Mutations in a nanobody modelled against a Verrucomicrobiota nucleotidyl transferase domain protein

The starting design was a 118-residue nanobody (VHH) directed at a polymerase nucleotidyl transferase domain-containing protein from Verrucomicrobiota. All structures were predicted, and changes in binding were computed from those interfaces rather than measured. Residues are numbered sequentially along each chain, without an antibody numbering scheme.

Target: MHRTHHNRRRPRANRRLPLRLWHPDVPGPLWNGTKRVRSKQISAYCRVVARESQPQRIILFGSYAAGSATPESDVDLIVVMPFQGSPTDQVVKIRGRAEAPFPMDLLVWKPGRMRRQDSFTRSVLREGKVMYEARHA

Starting design: QVQLVETGGGLVQPGGSLKLSCAASGSLSSFPFVGWYRQAPGKQRELVATMYKRSLAFSEDSVKGRFTISRDNAKNTVYLQMNSLKPEDTAVYYCNAGPDPDPDDGYWGQGTQVTVSS

In the starting model, the binder's Phe33 (CDR1) and Tyr52, Leu56 and Phe58 (CDR2) covered a hydrophobic surface formed by the target's Phe61, Leu107 and Phe120. Binder Lys53 paired with target Asp76 and Asp105, while framework residues Glu60 and Asp61 met target Ser119 and Arg122, respectively. CDR3 lay near the target's Pro87, Arg113 and Arg116. Each mutant was built on the current lead, the best design up to that point, and compared with it.

1. Carrying Lys53 to Gly in CDR2, with Pro99 to Tyr and Pro101 to Asp in CDR3, the binder was predicted to bind far worse than the starting design. Lys53 had formed salt bridges with target Asp76 and Asp105, Pro99 had grazed target Thr88 and Leu107, and Pro101 had rested on target Arg113 and Phe120. The mutant could not be placed reliably, and the effects of its mutations could not be separated.

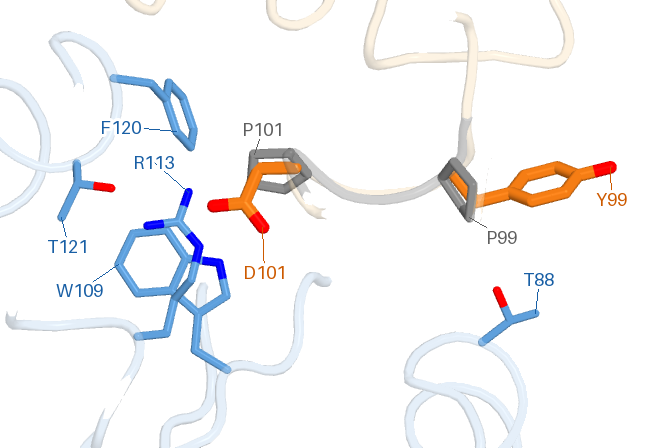
Pro101 to Asp and Pro99 to Tyr, overlaid on the earlier pose near target Thr88, Arg113 and Phe120, with old side chains gray, new ones orange and target residues blue. In every panel, a dashed line is a polar contact in that particular model; the discussion ignores those that don't recur across predictions.

2. When Tyr52 to Leu was introduced into CDR2, predicted binding weakened sharply. The tyrosine had lain against target Phe61, Asp76 and Phe120 and hydrogen-bonded to Asp76. No dependable pose emerged for the mutant, suggesting that a hydrophobic side chain could not replace the ring and its hydroxyl.

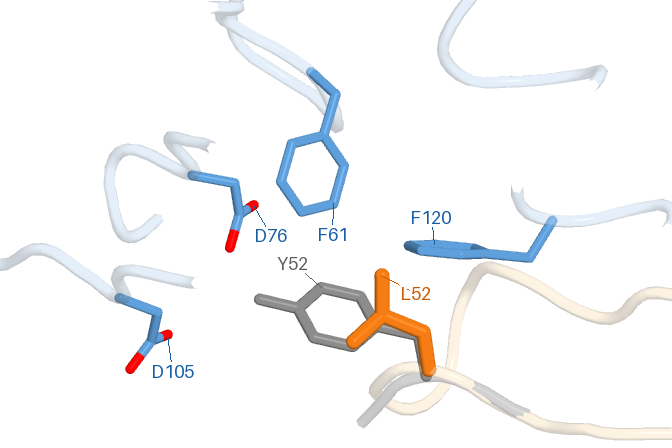
Tyr52 to Leu, overlaid on the earlier pose beside target Phe61, Asp76 and Phe120.

3. For Pro99 to Met in CDR3, the prediction was stronger binding. Methionine settled against target Thr88, which proline had only brushed. Binder Pro32 and Tyr52 gained contact with target Leu107, and Asp100 moved from target Pro87 to Arg113, which Pro101 left. A longer side chain and freer backbone may have let the loops seat better. This mutant became the current lead.

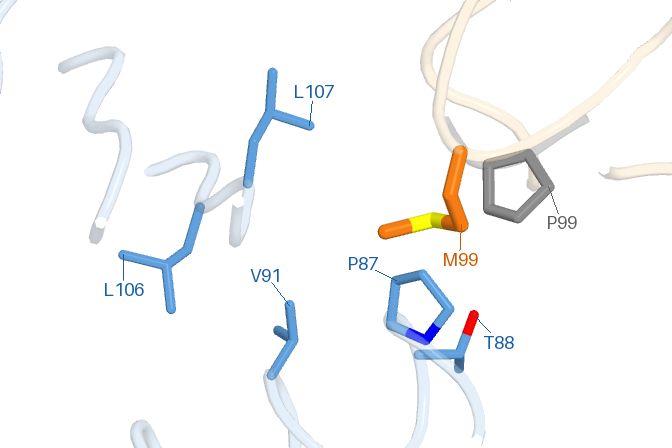
Pro99 to Met near target Pro87, Thr88 and Leu107.

4. Modelled binding by the Asp100 to Ala mutant resembled that of the current lead. This CDR3 position lost its salt bridges to target Arg113 and Arg116 but still touched Arg113, as binder Pro101 now did too. The bridges apparently contributed little net benefit, and Asp100 was retained.

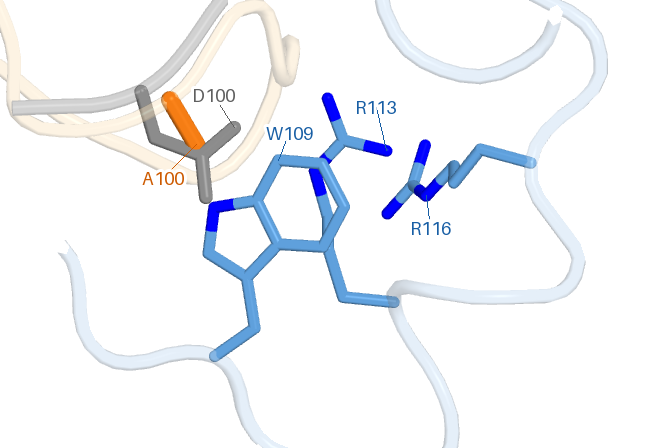
Asp100 to Ala beside target Arg113 and Arg116.

5. Tyr52 to Lys amounted to a downgrade in predicted binding. Lysine formed salt bridges with target Asp76 and Asp105 but gave up the tyrosine's contacts with target Phe61, Leu107 and Phe120. The pose shifted, and binder Lys53 lost its own bridge to Asp76. Charge pairing seemed a poor exchange for aromatic packing, and the mutation was dropped.

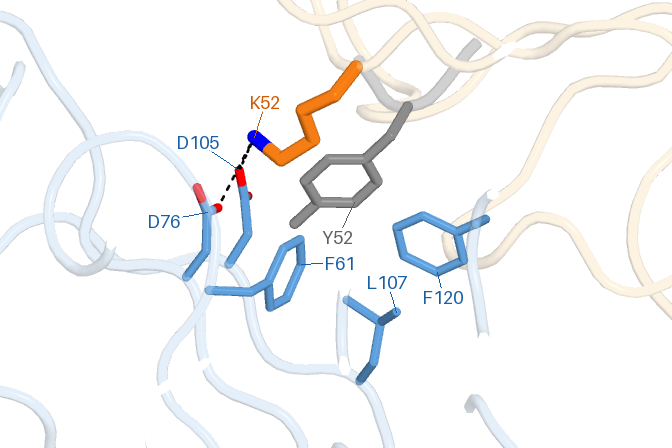
Tyr52 to Lys among target Phe61, Asp76, Asp105 and Phe120.

6. With Tyr52 to Pro, the binder was expected to bind far less well than the current lead, and no reliable complex was obtained. Proline offers neither an aromatic face for the target's hydrophobic surface nor a hydroxyl for its Asp76, and it may also have distorted CDR2.

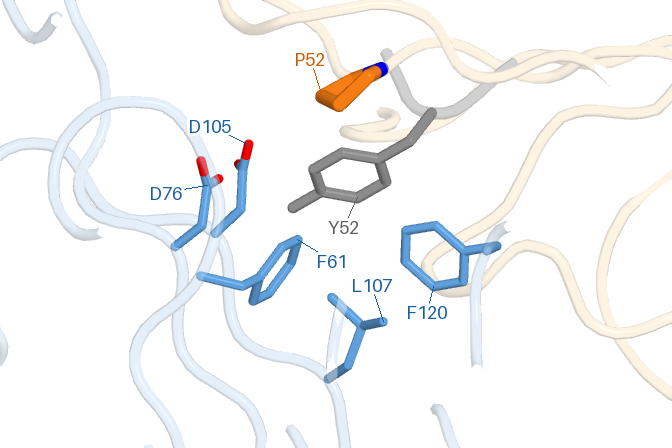
Tyr52 to Pro with target Phe61, Asp76, Leu107 and Phe120.

7. When Pro32 to Lys (CDR1), Lys53 to Arg (CDR2) and Pro101 to Asp (CDR3) were introduced together, predicted binding improved. In a shifted pose, Lys32 hydrogen-bonded to the backbone of target Leu106, replacing proline's contact with Leu107. Arg53 kept only the salt bridge to target Asp105, whereas lysine had also reached Asp74 and Asp76. Pro101 had made only glancing contacts, but Asp101 paired with target Arg113, hydrogen-bonded to Trp109 and made a backbone hydrogen bond with Arg116. Binder Asp100 left those arginines for target Pro87. No single mutation could be credited, and all were carried forward.

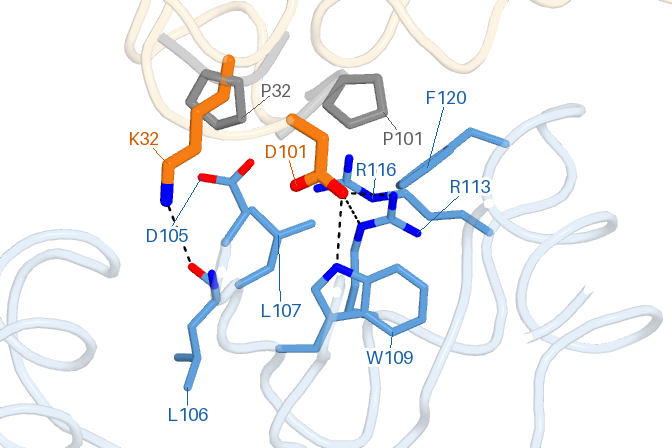
Pro101 to Asp and Pro32 to Lys with target Leu106, Trp109, Arg113 and Arg116.

8. For Tyr52 to Leu, Phe58 to Tyr and Ser59 to Asp, all in CDR2, the computed result was a steep fall in binding. Leu52 still touched target Phe61 but lost Leu107, Phe120 and the hydrogen bond to Asp76. Tyr58 preserved the phenylalanine's contacts, while Asp59 lost serine's backbone hydrogen bond with target Ser119. The pose moved, and binder Glu60 also lost some contacts. Given mutant 2, Leu52 was a likely contributor. The set was discarded.

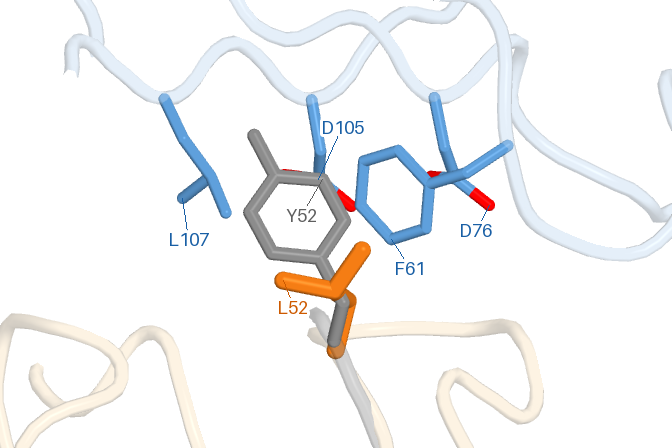
Tyr52 to Leu near target Phe61, Asp76 and Leu107, with the earlier binder overlaid on the new pose.

9. Predicted binding by the Lys32 to Ile mutant trailed that of the current lead. Isoleucine cannot donate lysine's side-chain hydrogen bond to the backbone of target Leu106, and it only skimmed Leu107. This CDR1 site appeared to suit a long polar side chain, so lysine stayed.

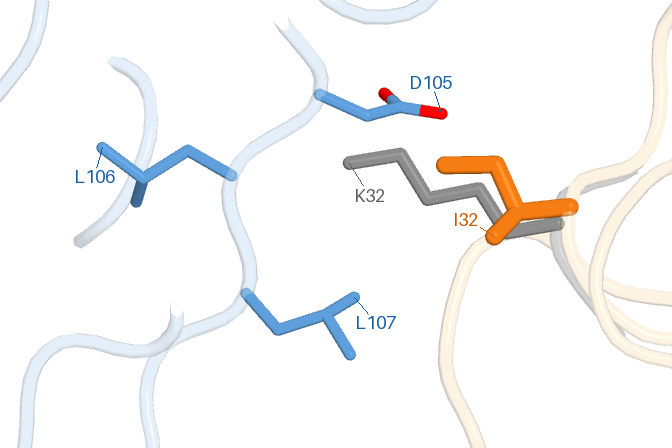
Lys32 to Ile beside target Leu106 and Leu107.

10. Asp102 to Gln in CDR3 was a neutral mutation for modelled binding. A faint contact with target Arg116 gave way to an equally faint one with Pro87, consistent with a position now at the margin of the interface. The current lead was unchanged.

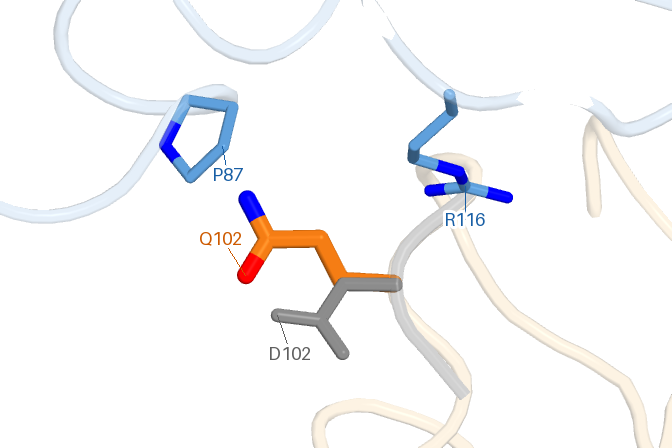
Asp102 to Gln near target Pro87 and Arg116.

11. Carrying Arg53 to Gly, the binder was predicted to bind much more weakly than the current lead. Glycine removed the side chain that paired with target Asp105, and the mutant found no convincing pose. This implicated the salt bridge, although added flexibility in CDR2 may also have mattered.

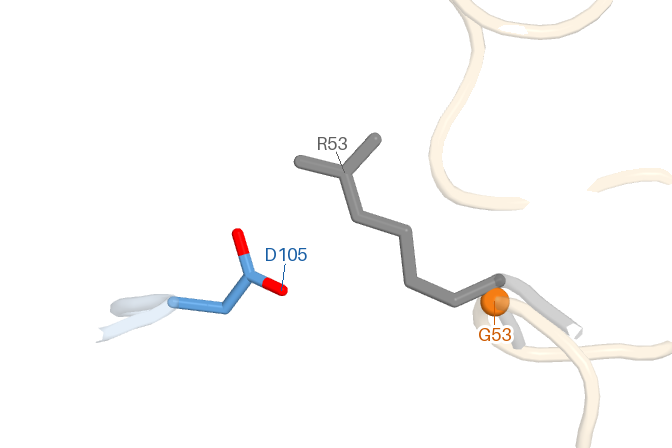
Arg53 to Gly, overlaid on the earlier pose beside target Asp105.

12. When Asp105 to Glu was introduced into the binder's CDR3, predicted binding stayed about the same. The longer acid lay against target Pro87, which aspartate had scarcely reached, but this brought no evident benefit and the mutation was not kept.

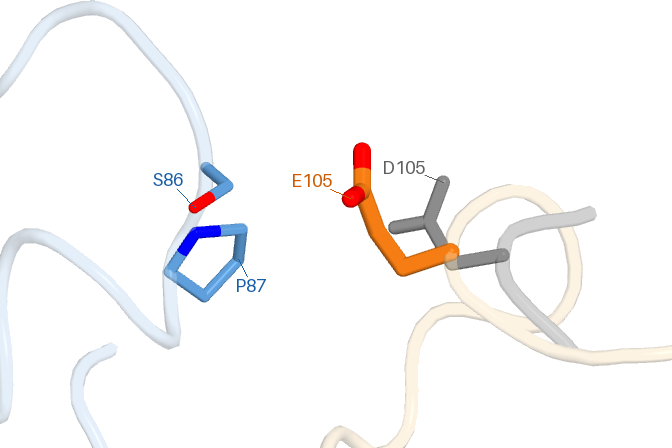
Binder Asp105 to Glu next to target Ser86 and Pro87.

13. For Lys32 to Gly, Arg53 to Gly and Met99 to Tyr together, the model indicated a large drop in binding. Neither glycine held a stable contact, so the links to the target's Leu106 backbone and Asp105 were both lost. Tyr99 only brushed target Thr88, as methionine had in the current lead. Mutant 11 suggested that Gly53 could account for much of the decline, and the set was rejected.

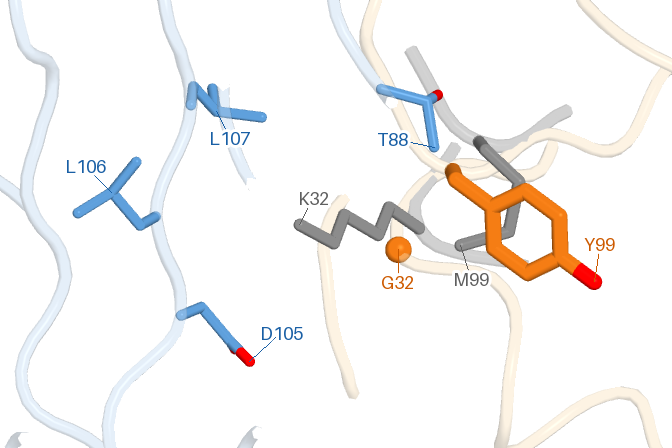
Lys32 to Gly and Met99 to Tyr with target Thr88, Asp105 and Leu106.

14. Computed binding by the Phe58 to Asn mutant fell far below that of the current lead. Asparagine still met target Ser119 and Phe120 but no longer reached Ser123. So small a change in contacts hardly explained the size of the loss; a small polar amide probably covered this helical surface less well than the ring, which was retained.

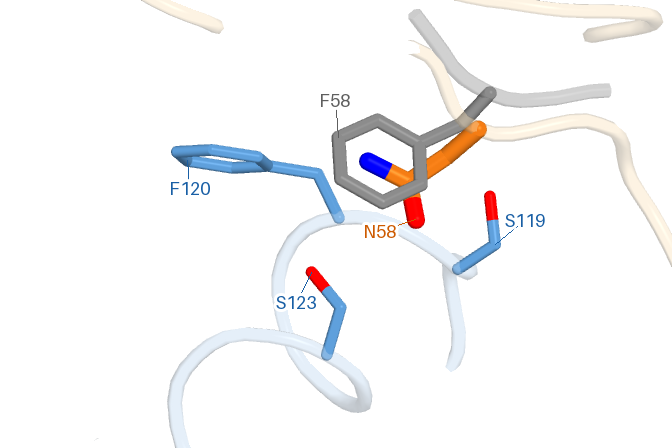
Phe58 to Asn against target Ser119, Phe120 and Ser123.

15. Asp105 to Arg in the binder's CDR3 represented an upgrade in predicted binding. Arginine lay along target Ser86 and Pro87, where aspartate had only grazed Pro87. No salt bridge appeared, and since glutamate had reached Pro87 without benefit, the further reach to Ser86 or the reversal of charge may have been responsible. The mutation was kept.

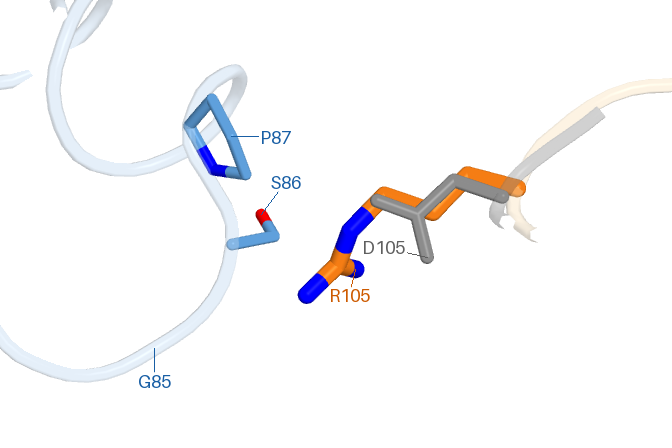
Binder Asp105 to Arg alongside target Gly85, Ser86 and Pro87.

Mutant 15 was the best design overall, with a confidently modelled interface and far better predicted binding than the start. It carried Pro32 to Lys, Lys53 to Arg, Pro99 to Met, Pro101 to Asp and Asp105 to Arg.

Final design: QVQLVETGGGLVQPGGSLKLSCAASGSLSSFKFVGWYRQAPGKQRELVATMYRRSLAFSEDSVKGRFTISRDNAKNTVYLQMNSLKPEDTAVYYCNAGMDDDPDRGYWGQGTQVTVSS

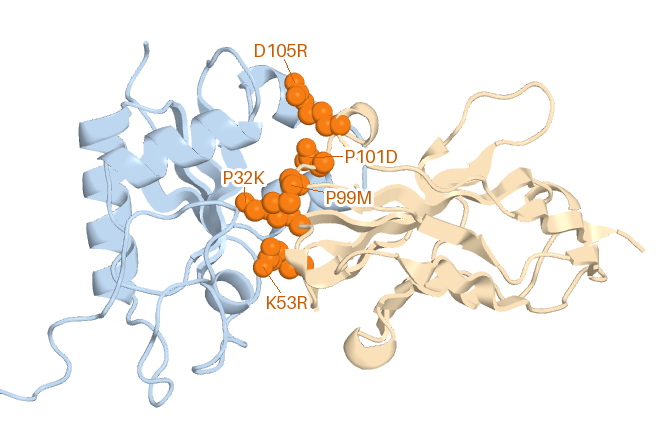
The final complex, with the target pale blue, the binder pale orange and side chains that differ from the start as orange spheres.

The predictions favored an aromatic core with polar anchors around it. In the binder, Tyr52 covered target Phe61, Leu107 and Phe120 while hydrogen-bonding to Asp76, and Phe58 covered target Ser119, Phe120 and Ser123; Phe33 and Leu56 completed this core but were never varied. Around it, the models preferred a basic residue at binder position 53 for target Asp105, a long hydrogen-bond donor at 32 for the target's Leu106 backbone, and arginine at 105 along target Ser86 and Pro87. Methionine at 99 was favored over proline, despite making little direct contact in the end. An acid at 101 suited target Trp109, Arg113 and Arg116, although it was never tested alone, and positions 100 and 102 tolerated the neutral replacements tried. The changes to avoid, by these predictions, were loss of the aromatic ring at 52 or 58, glycine at 53 and isoleucine at 32.